# Reworking an antibody against a HicB-like antitoxin

The surface this antibody covers combines an acidic helix, a short stretch of strand and loops containing proline. It belongs to a HicB-like antitoxin domain-containing protein from Cyanophyceae. All structures and effects described here are model predictions, untested by experiment.

Target: MKTFTAIIERDSQTNLYVGYVPGFPGAHSQGETLDELQQNLREVIEMLLEDTEPIFETEFIGTQQIILHSA

Starting antibody variable domains: VH: EVKLEESGGGLVQPGGSMKLSCAASGFSVSNAWMDWVRQSPEKGLEWVAEIKTKKGEIATNYAESVKGRFTISRDDSRSVVYLQMNNLKPEDTGIYYCTGSTFTYWGQGTTLTVSS VL: DIVLTQSPASLAVSLGQRATISCRASESVKRSKFTRLNWFQQKAGQPPKFLIYAASKRQSGVPARFSGSGSGTDFSLIIHPVEEDDTAVYFCQQTKSTPITFGGGTKLEIK

Predicted structure:
């Protein structure tokens, strides 16, 4: 079993969900729902792994918001 | 933002050599399937070579028309893909595109002309 | 080598109408469970732009008026409704096996 961490965003112009796997070029997709996006990403990743195998030199730990305040 | 920029094209005589470069930004070339594709009026789009990582090793493949003459390589630390072209022939003339992430991103191309 | 044959070589379509571009492969382009047939758009003076992967899936940012269909060896790119910005040459491509090959292209003009 292999797991991949995807970053998911919502495009405010199209209202589509978009997702990509950091460090894995080509591992991106979109969907109208989160379930659709997850299925599309799974399919794209499966296709990519038939032809290439990424090497991740860093470990994903999490996300953190950094808030800047200005005058 | 992913960007690919080719350089190194120009005019060369038959039998000559040329090295193309493709500078990539916004992603890792070591984890990407990278290709060179050329285009001419006579042959249209023609795949030339690929470089990728498979089972922890660099894997390359070439079109039959360029095997033994062309070598694709990459410098992961500089994020550059190269195409060394030797023993050039008039039929190698065309626009050479660098493309990456399974043909998702394309550069603007660099023109190679092989003519006496 | 897998040969991709596109038809027609060119077509002219009225604004708002439907354009259909065919691509026939000399053998199946399916590897594992995925059909490795892609479509690209190329406007004059520009590199190709990725439109469709896996025969029918739209690349990110591609409008819904572009759709792909087909299986086995027979594939179609459908543009409906056609807009003026769609003037371009369209190419199919297979990535099932090396050498990677492209169709000869279909020129679409808006009349």
């Amino acid at each position: 079993m292999k797991t991949f961490t995807a970053i998911i965003e919502r495009d405010s112009q199209t209202n589509l969900y978009v997702g990509y796997v950091p460090g894995f070029p080509g591992a991106h997709s979109q969907g109208e729902t989160l379930d659709e996006l997850q299925q599309n990403l799974r399919e794209v990743i499966e296709m990519l792994l038939e032809d290439t195998e990424p090497i991740f030199e860093t470990e994903f730990i999490g996300t953190q918001q950094i808030i800047l305040h200005s005058a | 933002e992913v960007k690919l920029e080719e350089s190194g094209g120009g005019l060369v005589q038959p039998g000559g050599s040329m090295k193309l470069s493709c500078a990539a930004s916004g992603f890792s070339v070591s984890n990407a399937w990278m290709d060179w594709v050329r285009q001419s009026p006579e042959k249209g789009l023609e795949w030339v070579a690929e470089i990728k990582t498979k089972k922890g090793e660099i894997a390359t493949n070439y079109a039959e028309s360029v095997k033994g003459r062309f070598t694709i390589s990459r410098d992961d630390s500089r994020s550059v893909v190269y195409l060394q072209m030797n023993n050039l022939k008039p039929e190698d003339t065309g626009i050479y595109y660098c493309t990456g992430s399974t043909f998702t991103y394309w550069g603007q191309g660099t023109t190679l002309t092989v003519s006496s | 080598d897998i040969v991709l044959t596109q038809s027609p070589a060119s077509l002219a379509v009225s604004l708002g109408q439907r354009a259909t571009i065919s691509c026939r492969a000399s053998e199946s382009v399916k590897r594992s469970k995925f059909t490795r047939l892609n479509w690209f758009q190329q406007k004059a003076g520009q590199p190709p732009k990725f439109l469709i992967y896996a025969a029918s899936k739209r690349q990110s940012g591609v409008p819904a008026r572009f759709s792909g269909s087909g299986s086995g060896t027979d594939f179609s790119l459908i543009i409906h409704p056609v807009e003026e910005d769609d003037t371009a040459v369209y190419f199919c491509q297979q990535t099932k096996s090396t050498p990677i090959t492209f169709g000869g292209g279909t020129k679409l003009e808006i009349k």

Residues are numbered sequentially along each chain, not by an antibody numbering scheme. Each step is made on the best design so far and compared with it.

## Step 1: light-chain Ser32 to Tyr

Replacing light-chain Ser32 with Tyr is predicted to be harmful. The serine, in CDR-L1, hydrogen-bonds to target Glu50. The tyrosine variant cannot be placed reliably on the target, perhaps because the ring needs more room. Serine stays.

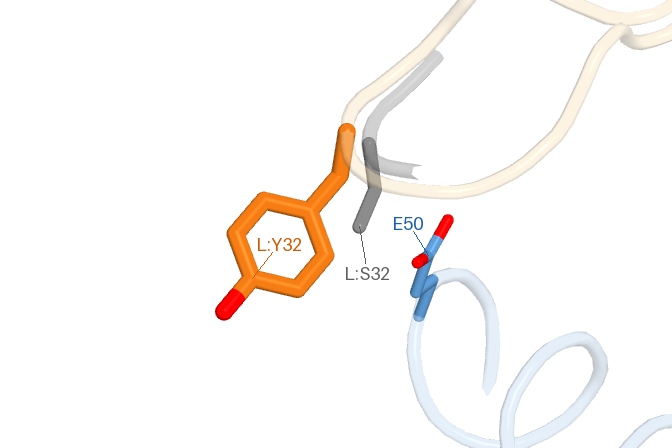
Light-chain Ser32 to Tyr beside target Glu50, with the old side chain gray, the new one orange and target residues blue. These views use one predicted model apiece and draw its polar contacts as dashes; some don't hold up in repeat predictions, and the text doesn't count them.

## Step 2: heavy-chain Lys52 to Asn, light-chain Phe34 to Pro

With heavy-chain Asn52 and light-chain Pro34, predicted binding is much weaker. The original lysine rests against target Asp51, and the phenylalanine covers target Glu43, Glu46 and Met47. Both replacements shorten the reach toward the helix, but no dependable complex emerges to show which matters. Neither is kept.

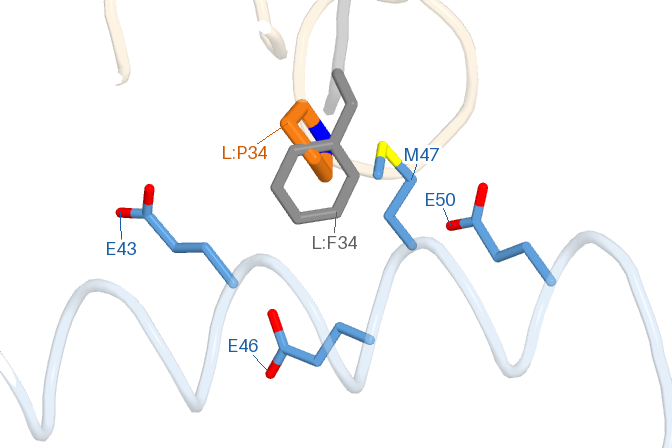
Light-chain Phe34 to Pro, with target Glu43, Glu46, Met47 and Glu50.

## Step 3: heavy-chain Ser101 to Ala, light-chain Ala54 to Leu

Heavy-chain Ala101 and light-chain Leu54 together have a positive predicted effect. Alanine sits against target Pro25 as serine did, minus the hydroxyl. Leucine, in CDR-L2, nestles against target Met47, which the old alanine only grazed. Both plausibly suit their nonpolar neighbors, and both carry forward.

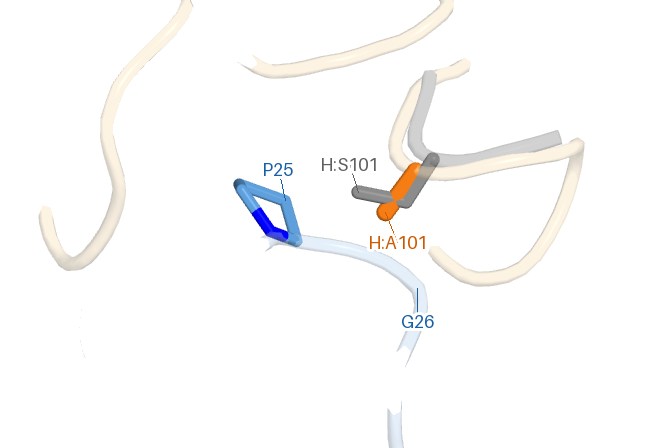
Heavy-chain Ser101 to Ala, with target Pro25 and Gly26.

## Step 4: heavy-chain Thr104 to Asp, light-chain Ser60 to Thr

The design with heavy-chain Asp104 and light-chain Thr60 is more likely to bind, by the model. The old residues only brushed the target's strands. Now both hydrogen-bond to target His28, and threonine, with its extra methyl group, also meets target Val18. The pair joins the best design so far.

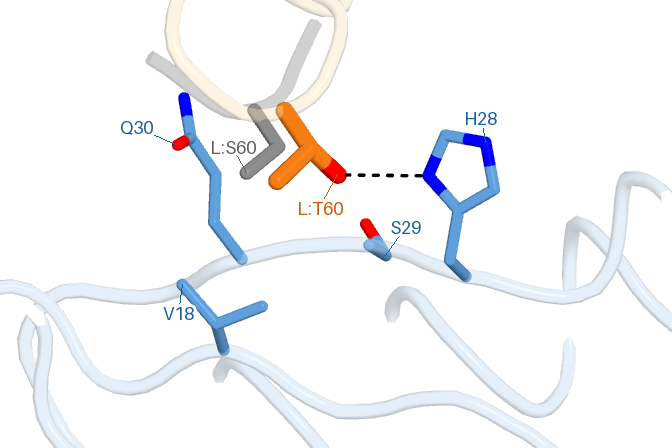
Light-chain Ser60 to Thr, with target Val18, His28, Ser29 and Gln30.

## Step 5: heavy-chain Asn31 to Val and Trp33 to His

Introducing heavy-chain Val31 and His33 is predicted to be harmless, with no clear gain. Valine gives up asparagine's hydrogen bonds to the backbone of target Gly23 and Ile55 but reaches target Phe56. Histidine largely loses tryptophan's contact with target Asp51. Gains and losses may cancel, and the pair is not adopted.

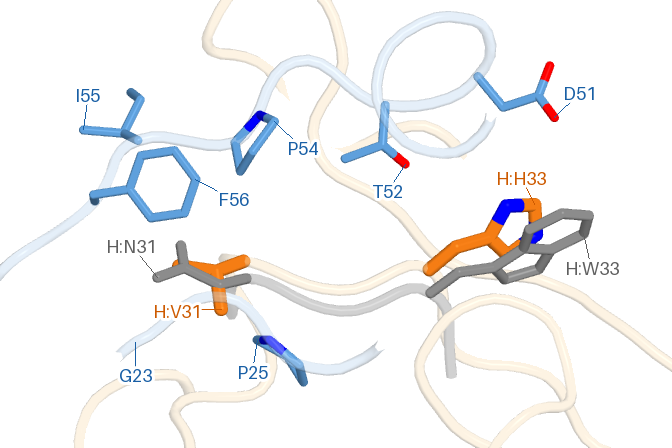
Heavy-chain Asn31 to Val and Trp33 to His, with target Gly23, Pro25, Asp51, Thr52, Pro54, Ile55 and Phe56.

## Step 6: light-chain Lys57 to Phe and Thr60 to Ser

Light-chain Phe57 with Ser60 is predicted to be very harmful. Phenylalanine touches target Asn40 but cannot supply lysine's hydrogen bond to it or the salt bridge with target Glu43. Serine still bonds to target His28 but loses Val18. Either loss could contribute, and both replacements are dropped.

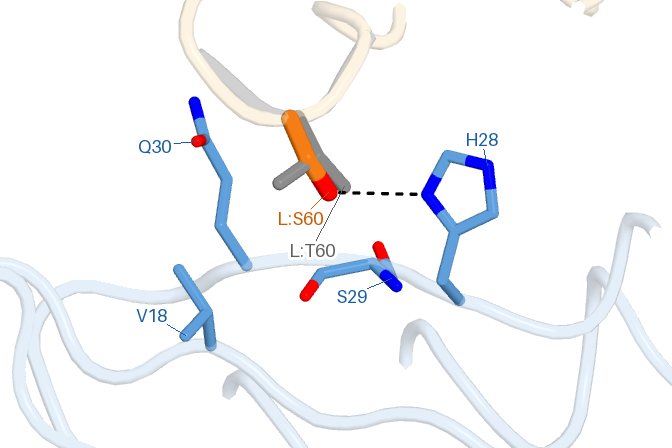
Light-chain Thr60 to Ser, with target Val18, His28, Ser29 and Gln30.

## Step 7: heavy-chain Gly56 to Pro, light-chain Arg36 to Glu

Heavy-chain Pro56 plus light-chain Glu36 leaves the antibody far less likely to bind, by the model. The glycine lies at the interface's edge, while the arginine forms salt bridges with target Glu50 and Asp51. The variant has no trustworthy placement. Charge repulsion is a likely cause, though proline could also distort CDR-H2. Both are discarded.

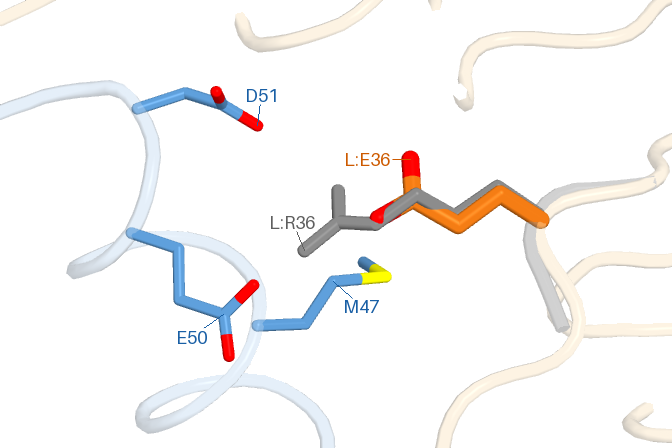
Light-chain Arg36 to Glu, laid onto the earlier design's pose, with target Met47, Glu50 and Asp51.

## Step 8: heavy-chain Ala101 to Ser and Asp104 to Thr

Restoring heavy-chain Ser101 and Thr104 has a strongly negative predicted effect. Serine still meets target Pro25, but threonine lacks aspartate's hydrogen bond to target His28, and light-chain Thr60 loses target Val18. This suggests that these CDR-H3 positions help seat the light chain too. Alanine and aspartate remain.

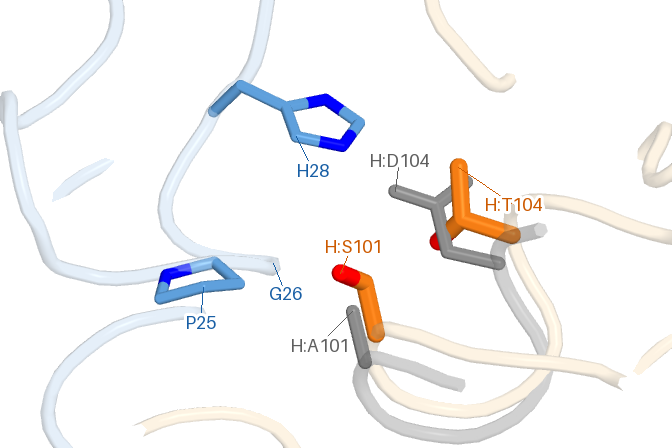
Heavy-chain Ala101 to Ser and Asp104 to Thr, with target Pro25, Gly26 and His28.

## Step 9: light-chain Lys33 to Asn

Predicted binding is weaker when light-chain Lys33 becomes Asn. Lysine forms a salt bridge with target Glu46, whereas the shorter, neutral asparagine finds no lasting partner. This lone replacement argues for a positive charge here, and lysine is retained.

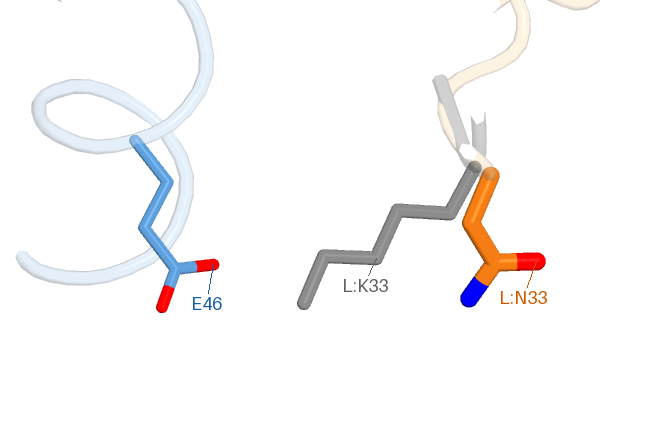
Light-chain Lys33 to Asn, with target Glu46.

## Step 10: heavy-chain Trp33 to Arg

Changing heavy-chain Trp33 to Arg is predicted to be helpful. Tryptophan simply leans on target Asp51, and arginine adds a salt bridge to that contact. Matching the charge probably explains the gain, although other contacts shift too. Arginine carries forward.

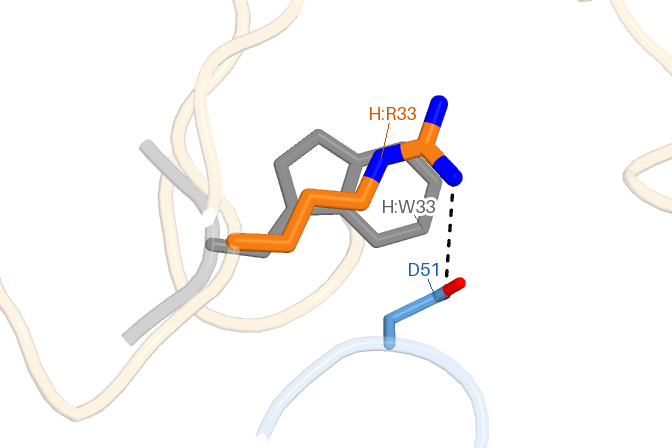
Heavy-chain Trp33 to Arg, with target Asp51.

## Step 11: heavy-chain Ala101 to Leu, light-chain Thr60 to Ser

The predicted effect of heavy-chain Leu101 with light-chain Ser60 is sharply negative. Leucine still touches target Pro25, but heavy-chain Tyr105 loses its contacts with that loop, possibly through crowding. Serine again misses target Val18. Neither is kept.

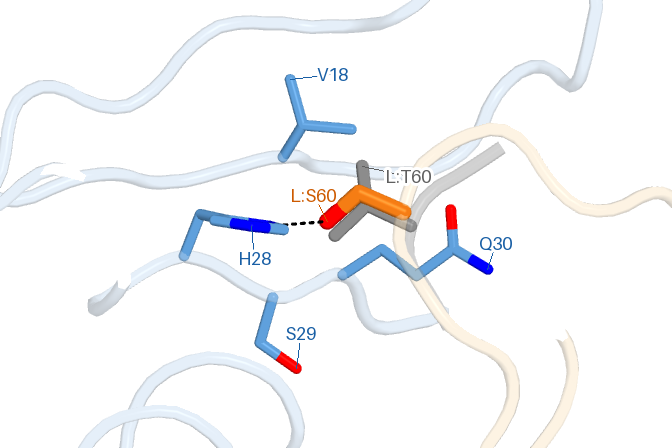
Light-chain Thr60 to Ser, with target Val18, His28, Ser29 and Gln30.

## Step 12: light-chain Arg58 to Glu and Thr60 to Ala

Light-chain Glu58 and Ala60 make predicted binding far weaker. The arginine only skims target Gln30, and glutamate makes no persistent contact. Alanine loses threonine's hold on target Val18, His28 and Ser29. That may be the cost, though added negative charge could also hurt against an acidic target. Both are set aside.

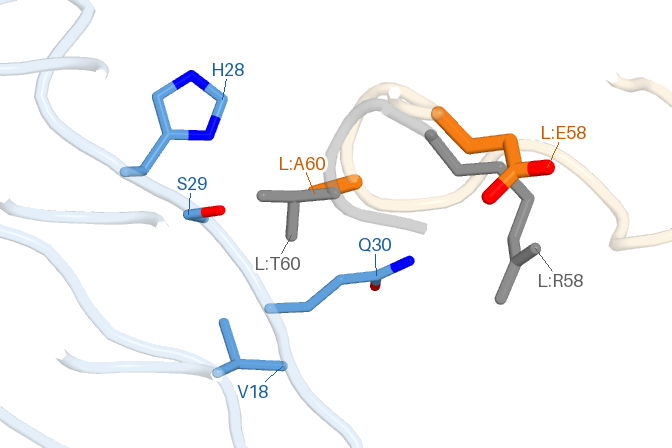
Light-chain Thr60 to Ala and Arg58 to Glu, with target Val18, His28, Ser29 and Gln30.

## Step 13: heavy-chain Lys52 to Arg

With heavy-chain Lys52 replaced by Arg, the antibody is less likely to bind, by the model. Arginine keeps the charge but trades lysine's salt bridge with target Asp51 for a hydrogen bond to its backbone. Shape apparently matters alongside charge, so lysine stays.

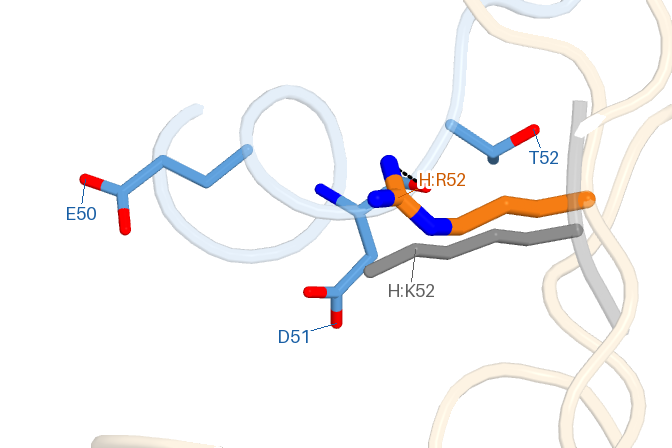
Heavy-chain Lys52 to Arg, with target Glu50, Asp51 and Thr52.

## Step 14: heavy-chain Ser28 to Thr and Lys54 to Pro

Predicted binding is stronger with heavy-chain Thr28 and Pro54. Both positions make only glancing contact before and after. Neighboring heavy-chain Thr53, however, gains hydrogen bonds to target Asp51, Thr52 and Glu53. Proline may steady CDR-H2, though its share cannot be separated from that of Thr28. Both are kept.

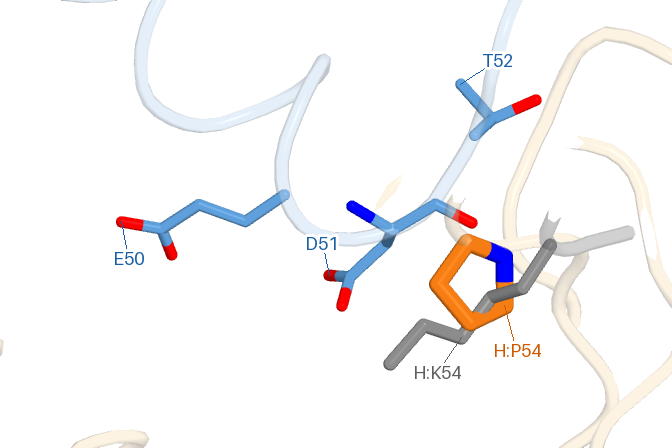
Heavy-chain Lys54 to Pro, with target Glu50, Asp51 and Thr52.

## Step 15: light-chain Phe34 to Tyr and Thr60 to Phe

Combining light-chain Tyr34 and Phe60 is predicted to be harmful. Tyrosine stays on the helix and hydrogen-bonds to target Glu46. Phe60 keeps target Val18 but has no hydroxyl for His28, a possible source of the decline. Neither is adopted.

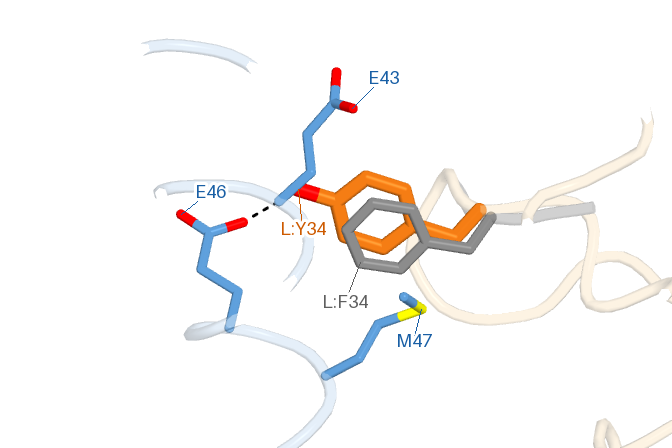
Light-chain Phe34 to Tyr, with target Glu43, Glu46 and Met47.

## The final design

The best design overall comes from step 14, and its predicted binding is much stronger than the starting antibody's. It carries heavy-chain Thr28, Arg33, Pro54, Ala101 and Asp104, plus light-chain Leu54 and Thr60.

Final sequences: VH: EVKLEESGGGLVQPGGSMKLSCAASGFTVSNARMDWVRQSPEKGLEWVAEIKTPKGEIATNYAESVKGRFTISRDDSRSVVYLQMNNLKPEDTGIYYCTGATFDYWGQGTTLTVSS VL: DIVLTQSPASLAVSLGQRATISCRASESVKRSKFTRLNWFQQKAGQPPKFLIYLASKRQTGVPARFSGSGSGTDFSLIIHPVEEDDTAVYFCQQTKSTPITFGGGTKLEIK

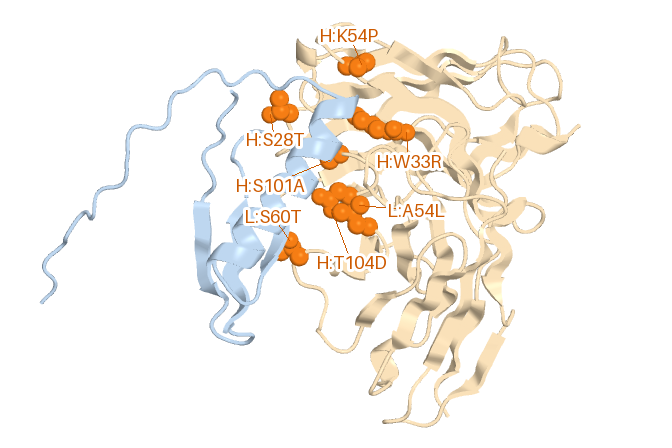
The final complex, with the target pale blue, the antibody pale orange and side chains that differ from the start as orange spheres.

## What this target wants

The predictions favor positive charges along the acidic helix: light-chain Lys57 at target Glu43, light-chain Lys33 at target Glu46, light-chain Arg31 and Arg36 at target Glu50, and heavy-chain Arg33 and Lys52 at target Asp51. Target Met47 takes nonpolar cover from light-chain Phe34 and Leu54.

Around target Pro25, they favor a small residue at heavy-chain 101. Target His28 suits hydrogen-bonding partners, namely heavy-chain Asp104 and light-chain Thr60, which also reaches target Val18. Every variant that replaces Thr60 fares worse, though each carries another replacement too.

The predictions argue against removing or reversing the charges facing the helix, placing a bulky ring at light-chain 32, and assuming that arginine can stand in for lysine.